# Recognizing a mixed surface on a Bacillales metallophosphoesterase

The target, a metallophosphoesterase family protein from Bacillales, posed a problem of mixed chemistry. Its site combined leucines and a tyrosine on a helix with loops bearing nonpolar side chains, charges of both signs and accessible backbone groups. A binder had to accommodate these different surfaces with a single fold.

Target sequence: MKRKFAISDIHGQYKPMVTLLDAVKFNPKVDQLVLIGDLIDRGPDSVEVIKFVKKLQEQNPENIFVVLGNHEIMMRQYIFGGKSHTWLLYGGLKVIEEMKTHFNGITERNEHLVWLANLPLIHSDEEFFYVHAGIDLSRDITKQHEDCTFMDIADMYTVNKDALKIAIGNRLMIHGHTTYSCVYRAGNFISCDTGASVLPEGKLSLINLTNQTYYCNNTYSTEVLTFPIHEMNIRERLNVRE

Starting design, a helical minibinder of 69 residues: MSEEEIKKEIDEKVDQVLELIKSNPEARKKVKRRFGMTEDEVSAIVEKNKEKYKNMLLDEAQDLEPFLK

Modelled complex:
Amino acid sequence: MKRKFAISDIHGQYKPMVTLLDAVKFNPKVDQLVLIGDLIDRGPDSVEVIKFVKKLQEQNPENIFVVLGNHEIMMRQYIFGGKSHTWLLYGGLKVIEEMKTHFNGITERNEHLVWLANLPLIHSDEEFFYVHAGIDLSRDITKQHEDCTFMDIADMYTVNKDALKIAIGNRLMIHGHTTYSCVYRAGNFISCDTGASVLPEGKLSLINLTNQTYYCNNTYSTEVLTFPIHEMNIRERLNVRE
Amino acid sequence: MSEEEIKKEIDEKVDQVLELIKSNPEARKKVKRRFGMTEDEVSAIVEKNKEKYKNMLLDEAQDLEPFLK
């Protein structure tokens, strides 16, 4: 049986990513992996993450899929879209410094940046719908705007359920962007972002969607812990903890 | 914009978000929801260590832009 994995919001955590893939004995010839955006910024090794993922996808295009996160959108706007400085404020300075020393010349750098900038906003298979943050149900699913990578869960989780079913069928939506202390399922949503490079105790989590478990690494050791996907409801998730 | 100017703007945004969380109950509620935090956790960030939580505060600045002045 083909195993389906997801990982989101890597934020430059190259070694934790490899540690997690090794822990599950990930085999790109037979396992699927979807990377759900925000590969870059914050963490120590954004360029190494970019190089690893690009090579992995090129060698295994039928099994490795990558979608844009809001940090890739900000980078694209800065590099290709003119004089927006937003990316520099939200993590781009460190990545620019890393790019100075981690590519063999400008041609290699530009090839990776063009690859990253041209990733799709959405991927889906028969069971799952993968998007960094959410989708705008007022727009055709094939014509989503890049602003959907910034969507707040308060907006996505409160949409009309019939409209969501029309847009994505019976698929579960697999997303990152909004951080929580664990990987959880709430209604039709699975949240994958456990705070790597954003929270001081943040973790990187690799989700096995096939058996509904996840593996997490604290980003400062080689320890890998395994948990079932946490069950909660949308009301619980959206109500603020006291 | 120079690197130094960008760094100064980053520091200003972090300080603005911290002040907003201290002074605005709706902004505080939004941060707690976004990051899955308790009231005690948010209070600890505000009172003790903005540098430790700088990346989190910057991620929140985009969502709080309507409140930032």

Every structure and binding outcome described here was predicted by computation, and none was measured. Each design was built from the best one so far, called the incumbent, and compared with it.

## 1. Glu3 to Ala

After the substitution of Glu3 to Ala, the binder was predicted to hold the target far more loosely than the incumbent did. Glu3, in the first helix, lay near target Glu97, so removing its charge might have relieved a repulsion. Instead, the variant could not be placed reliably on the target, a result the original contact did not explain. The starting design stayed.

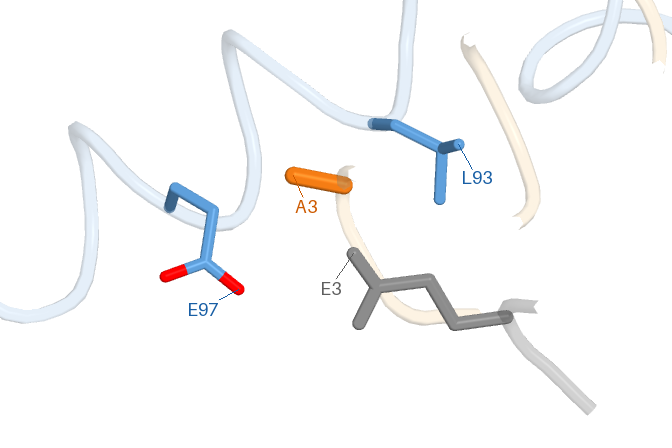
Glu3 to Ala, overlaid on the earlier pose near target Leu93 and Glu97, with the old side chain gray, the new one orange and target residues blue. Throughout, dashed lines are the polar contacts of just the one model drawn; the text follows the consensus of the predictions, so the two can differ.

## 2. Lys29 to Trp

The Lys29 to Trp variant was modelled as much the weaker binder. Lys29, in the second helix, had rested against target Val240, whereas tryptophan yielded no dependable binding arrangement. A rigid indole may have fitted poorly where a slender, flexible chain had lain. Lysine was kept.

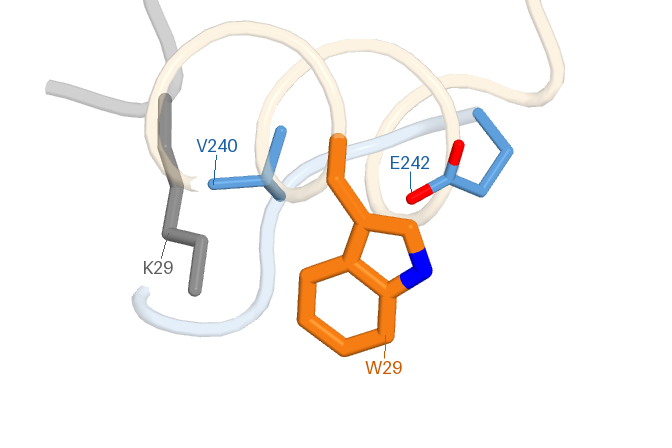
Lys29 to Trp, overlaid on the earlier pose, with target Val240 and Glu242.

## 3. Leu58 to Gly

For Leu58 to Gly, the prediction was much worse binding. Leu58, in the fourth helix, had met target Tyr90, and without it the binder's position became uncertain. Glycine offers no side chain to an aromatic ring and tends to destabilize helices, and either effect could have contributed. Leucine stayed.

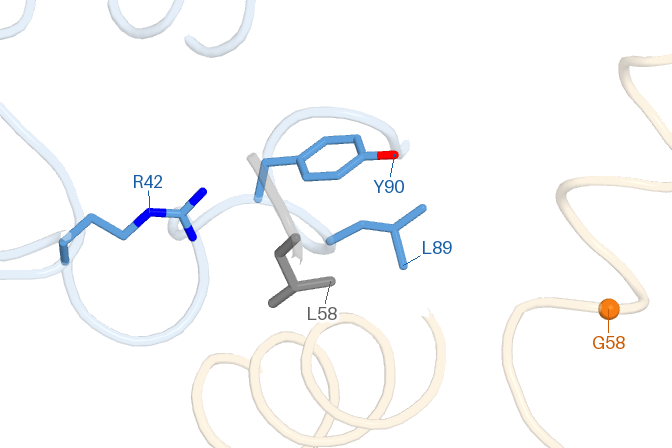
Leu58 to Gly, overlaid on the earlier pose, with target Arg42, Leu89 and Tyr90.

## 4. Asn55 to Gln

With Asn55 changed to Gln, the computed hold on the target was far looser. Asn55, in the fourth helix, had fitted against target Arg42 and Val198 while hydrogen bonding to the backbone of target Ser197. Glutamine gave no credible complex and was dropped. Since both residues carry an amide, the extra methylene probably spoiled the geometry.

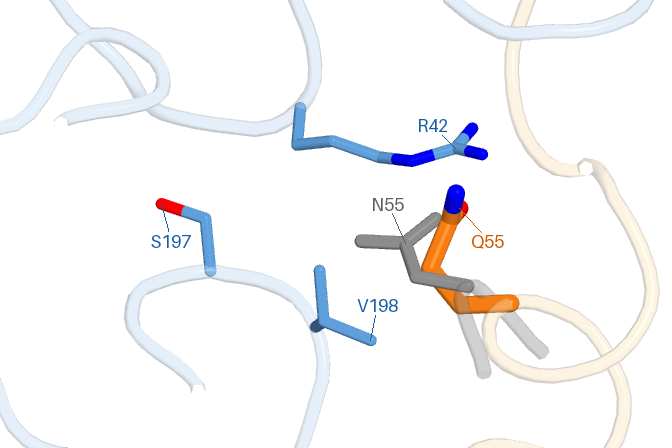
Asn55 to Gln, overlaid on the earlier pose, with target Arg42, Ser197 and Val198.

## 5. Arg34 to Lys

The Arg34 to Lys variant was predicted to be the stronger binder and became the incumbent. Arg34, in the second helix, had shared a backbone-to-backbone hydrogen bond with target Thr179. Lys34 instead lay against target Thr178 and bonded through its backbone to target Arg237. With the charge conserved, the gain may have reflected a different seating of this segment.

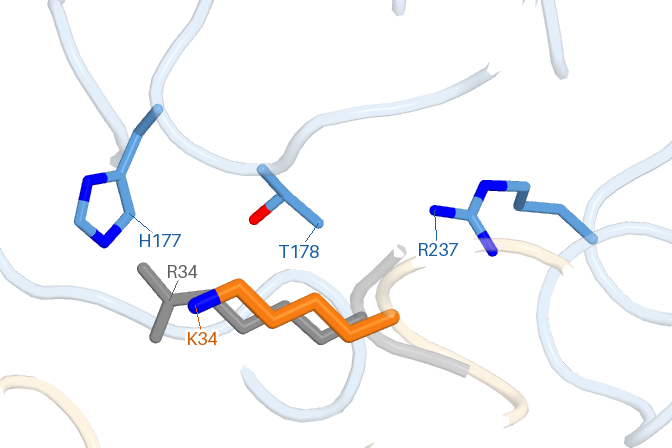
Arg34 to Lys, with target His177, Thr178 and Arg237.

## 6. Ile10 to Glu and Glu41 to Tyr

For Ile10 to Glu together with Glu41 to Tyr, much worse binding was expected. Ile10, in the first helix, had pressed against target Leu89, but glutamate only grazed target Leu88 and Leu89. In the third helix, Tyr41 lost the marginal contact Glu41 had made with target Arg241.

Elsewhere, hydrogen bonds appeared to target His177 and Tyr90, while binder Lys29 left target Val240 and binder Lys34 lost its bond to target Arg237. A carboxylate beside leucines was a plausible liability, though neither substitution was tested alone. Both were discarded.

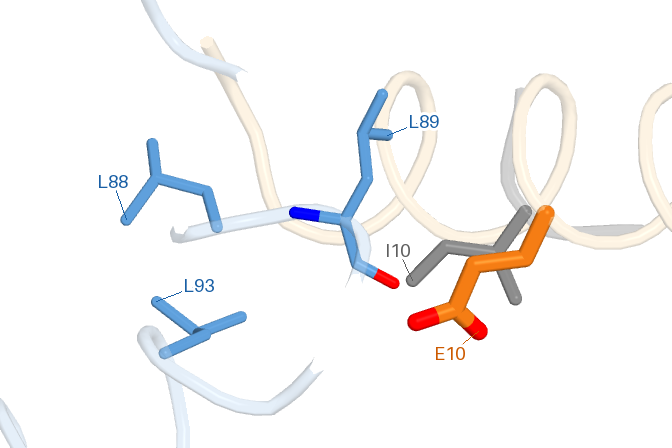
Ile10 to Glu, with target Leu88, Leu89 and Leu93.

## 7. Arg33 to His

After Arg33 was changed to His, the binder was predicted to hold on more loosely. Both residues, at this second-helix position, touched target Val240 and bonded through their backbone to target Arg237. Histidine added a hydrogen bond to the backbone of target Asn239 but gave up contact with target Leu238. Packing by the longer side chain was perhaps worth more, and arginine remained.

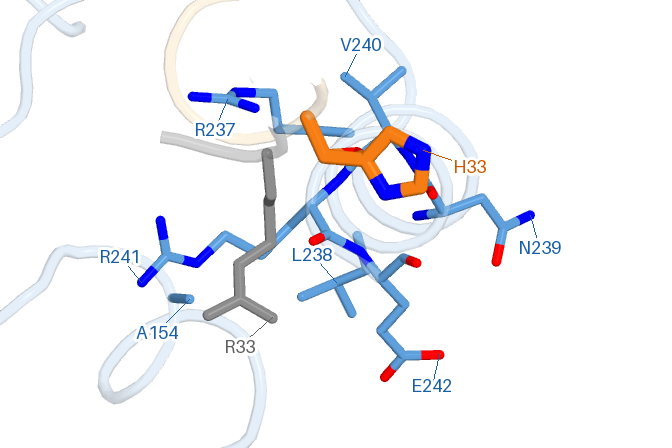
Arg33 to His, with target Ala154 and the stretch from Arg237 to Glu242.

## 8. Glu39 to Arg

The Glu39 to Arg variant was computed to be the weaker binder and was set aside. In the incumbent, Glu39 of the third helix only skirted target Arg241 and Glu242. Arginine scarcely reached that glutamate and formed no salt bridge, so reversing the charge apparently bought little. Binder Lys29 also lost contact with target Val240.

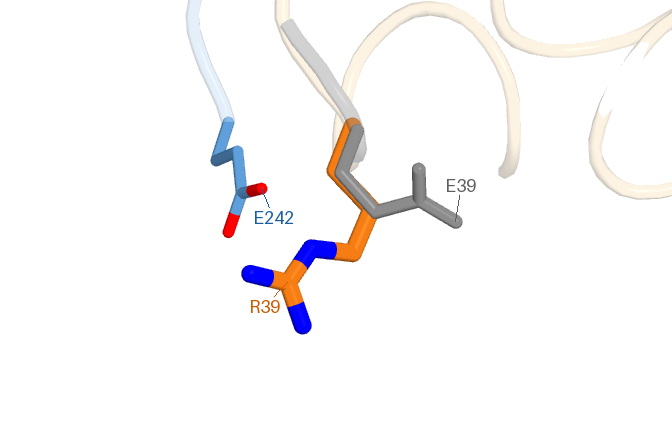
Glu39 to Arg, with target Glu242.

## 9. Met56 to Ile

For Met56 to Ile, the prediction was worse binding. Met56, in the fourth helix, had touched target Leu199 and made a backbone-to-backbone hydrogen bond with target Val198. Isoleucine touched both residues but lacked the bond, and binder Asn55 parted from target Arg42. A side chain branched close to the backbone may have suited this loop less well. Methionine was retained.

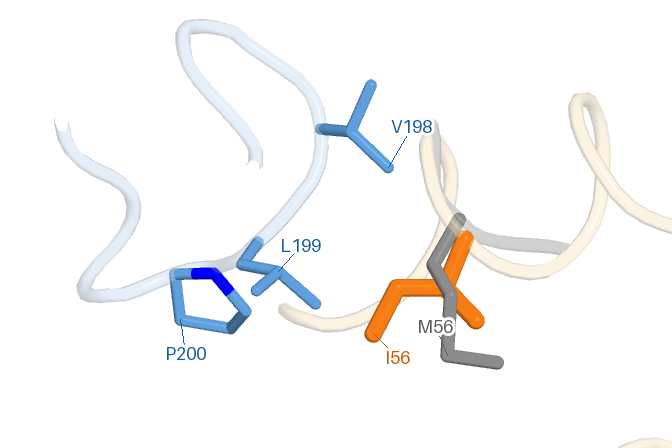
Met56 to Ile, with target Val198, Leu199 and Pro200.

## 10. Asp63 to Tyr

After the substitution of Asp63 to Tyr, the modelled binder held the target more tightly. Asp63, in the fourth helix, had no consistent partner in the incumbent, whereas tyrosine hydrogen bonded to target His177 and the backbone of target Phe150. Its greater reach probably helped, as might the removal of a negative charge near target Asp152.

Binder Ile6 also gained contact with target Leu89, binder Glu3 no longer lay close to target Glu97, and binder Met56 lost its backbone bond to target Val198. This design became the incumbent, carrying Lys34 and Tyr63.

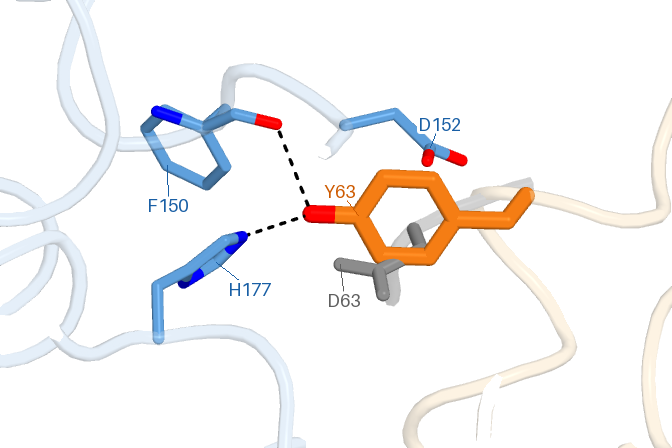
Asp63 to Tyr, with target Phe150, Asp152 and His177.

## 11. Gly36 to Pro and Glu39 to Tyr

The variant combining Gly36 to Pro with Glu39 to Tyr was predicted to be by far the weaker binder. Gly36, in the loop after the second helix, had bonded through its backbone to target Arg241; proline made no lasting contact. Tyr39 merely brushed target Arg241 and Glu242, where Glu39 had been unengaged.

The binder shifted, gaining contacts along its fourth helix but losing others with target Leu89, Arg237 and Val240. Proline's restricted backbone may have distorted the loop, but the pairing left the cause unresolved. Neither substitution was kept.

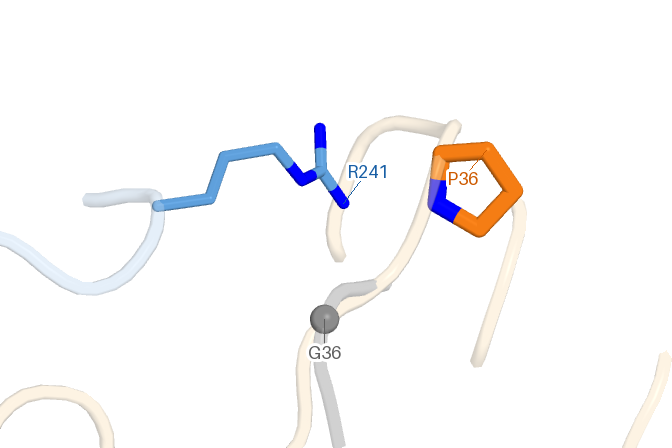
Gly36 to Pro near target Arg241, with the old binder overlaid on the new pose.

## 12. Glu9 to Val

For Glu9 to Val, worse binding was expected. Both side chains lay against target Leu89 from the first helix, so the contacts offered no explanation. A more hydrophobic neighbor for that leucine brought no advantage, and glutamate stayed.

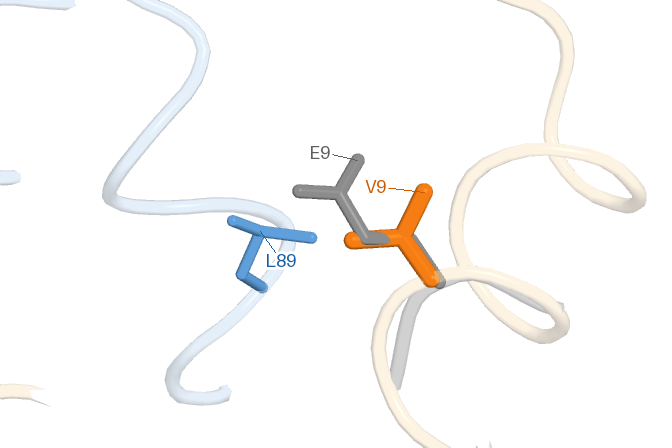
Glu9 to Val, with target Leu89.

## 13. Met56 to Ile in the Tyr63 background

With Met56 again changed to Ile, the predicted hold was far looser than the incumbent's. Methionine had touched target Leu199, while isoleucine also reached target Val198 and Pro200. However, binder Ile6, Lys29 and Lys34 lost contact with target Leu89, Val240 and Thr178, respectively, and binder Glu3 again approached target Glu97.

This incumbent already lacked the backbone bond at position 56, so losing that bond could not explain both isoleucine results. An altered fit spreading across the interface seemed more plausible. Methionine stayed.

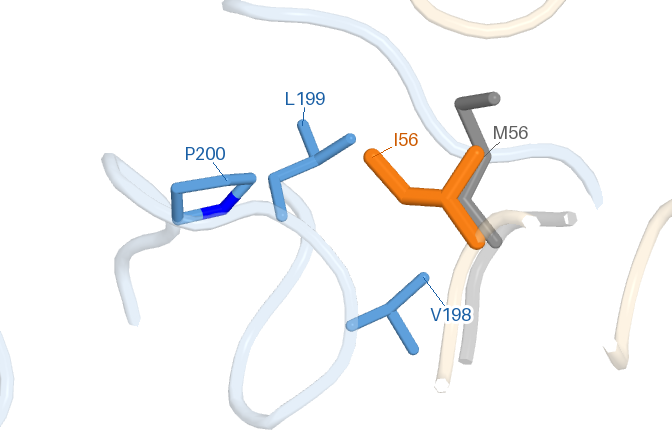
Met56 to Ile, beside target Val198, Leu199 and Pro200.

## 14. Glu3 to Gln

The Glu3 to Gln variant was modelled as the weaker binder and was not adopted. Glu3 had only grazed target Leu93; glutamine settled against it and hydrogen bonded to target Glu97. These local gains did not account for the outcome, although binder Arg33 did lose contact with target Val240. As with alanine, neutralizing this position was disfavored.

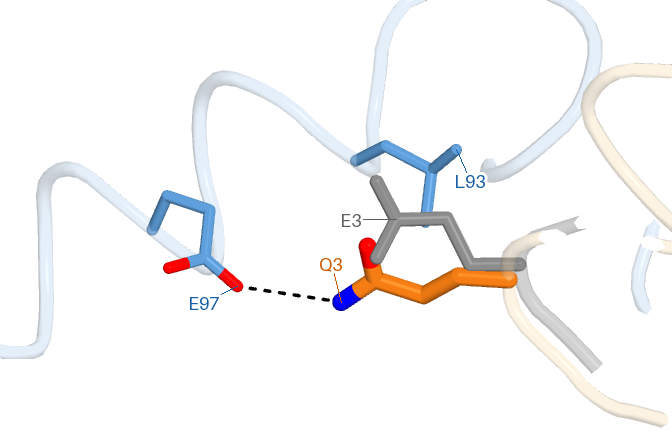
Glu3 to Gln, with target Leu93 and Glu97.

## 15. Lys34 to Arg and Asp59 to Ser

For Lys34 to Arg together with Asp59 to Ser, the prediction was better binding. The restored arginine preserved lysine's contacts with target Thr178 and Arg237 and added a salt bridge to target Asp152. In the fourth helix, serine surrendered the salt bridge from Asp59 to target Arg42, only lightly touching that residue and target Tyr90. Binder Met56 regained its backbone bond to target Val198.

Neither substitution could be credited alone. Lysine had been preferred in design 5, so arginine's value may have depended on its surroundings, or serine may have supplied the gain. Both entered the incumbent.

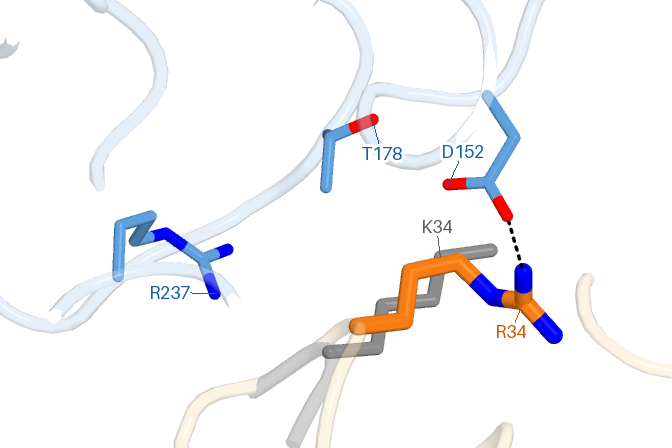
Lys34 to Arg, with target Asp152, Thr178 and Arg237.

## 16. Glu47 to Ser

After Glu47 was changed to Ser, the binder was predicted to hold on about as tightly as before. Neither residue engaged the target consistently from this third-helix position, which probably explained the tolerance. The incumbent stood.

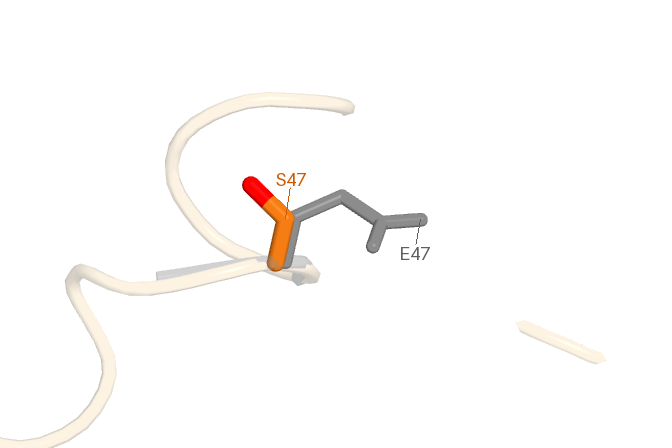
Glu47 to Ser, with no target residue near enough to be drawn.

## 17. Ile6 to Val

The Ile6 to Val variant was computed to be neither stronger nor weaker. From the first helix, both residues met target Leu88, Leu89 and Leu93, suggesting that this patch tolerated one carbon fewer. Isoleucine was kept.

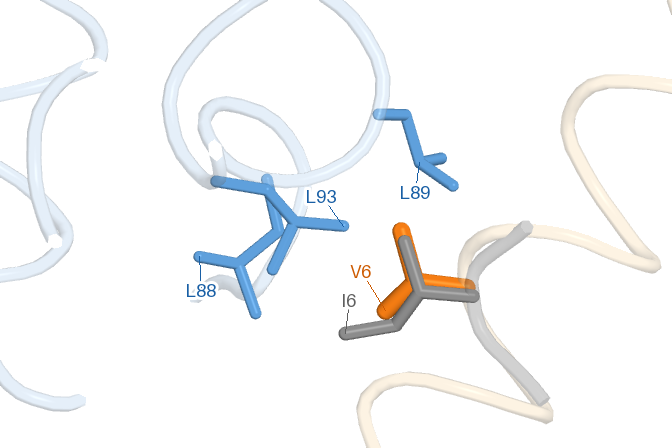
Ile6 to Val, with target Leu88, Leu89 and Leu93.

## The resulting binder

Design 15 was the best overall, with a confidently modelled interface and far better predicted binding than the start. Because position 34 had returned to arginine, its only net substitutions were Asp59 to Ser and Asp63 to Tyr.

Final sequence: MSEEEIKKEIDEKVDQVLELIKSNPEARKKVKRRFGMTEDEVSAIVEKNKEKYKNMLLSEAQYLEPFLK

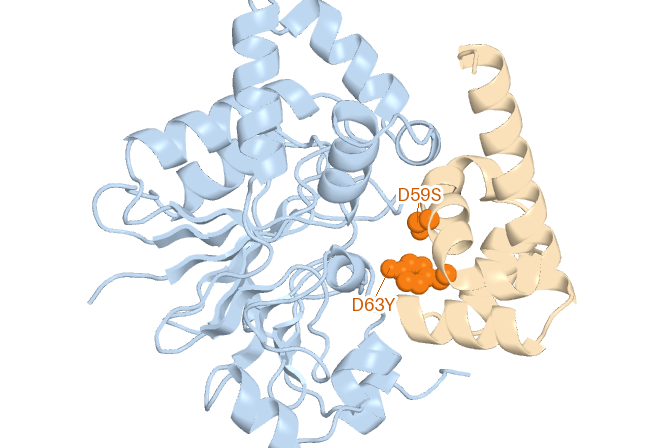
The final complex, with the target pale blue, the binder pale orange and side chains that differ from the start as orange spheres.

## What the target asked of a binder

The predictions favored aliphatic side chains at binder positions 6 and 10 against the target's leucine patch, with isoleucine or valine serving at 6. In the fourth helix, they favored the short amide of Asn55 and unbranched Met56 along target Ser197 to Leu199, Leu58 against target Tyr90, and Tyr63 reaching target Phe150 and His177.

In and just after the second helix, they favored long, basic side chains at 29, 33 and 34, with Gly36 presenting its backbone to target Arg241. Arg34 bridged to target Asp152 in the best design, where it accompanied Ser59.

They disfavored a bulky ring at 29, histidine at 33, arginine at 39, a longer amide at 55, isoleucine at 56 and glycine at 58. Glutamate at 10 and proline at 36 were suspect, although each appeared only in a pair. The predictions also favored keeping binder Glu3 and Glu9, even where replacements looked better matched to the neighboring target residues.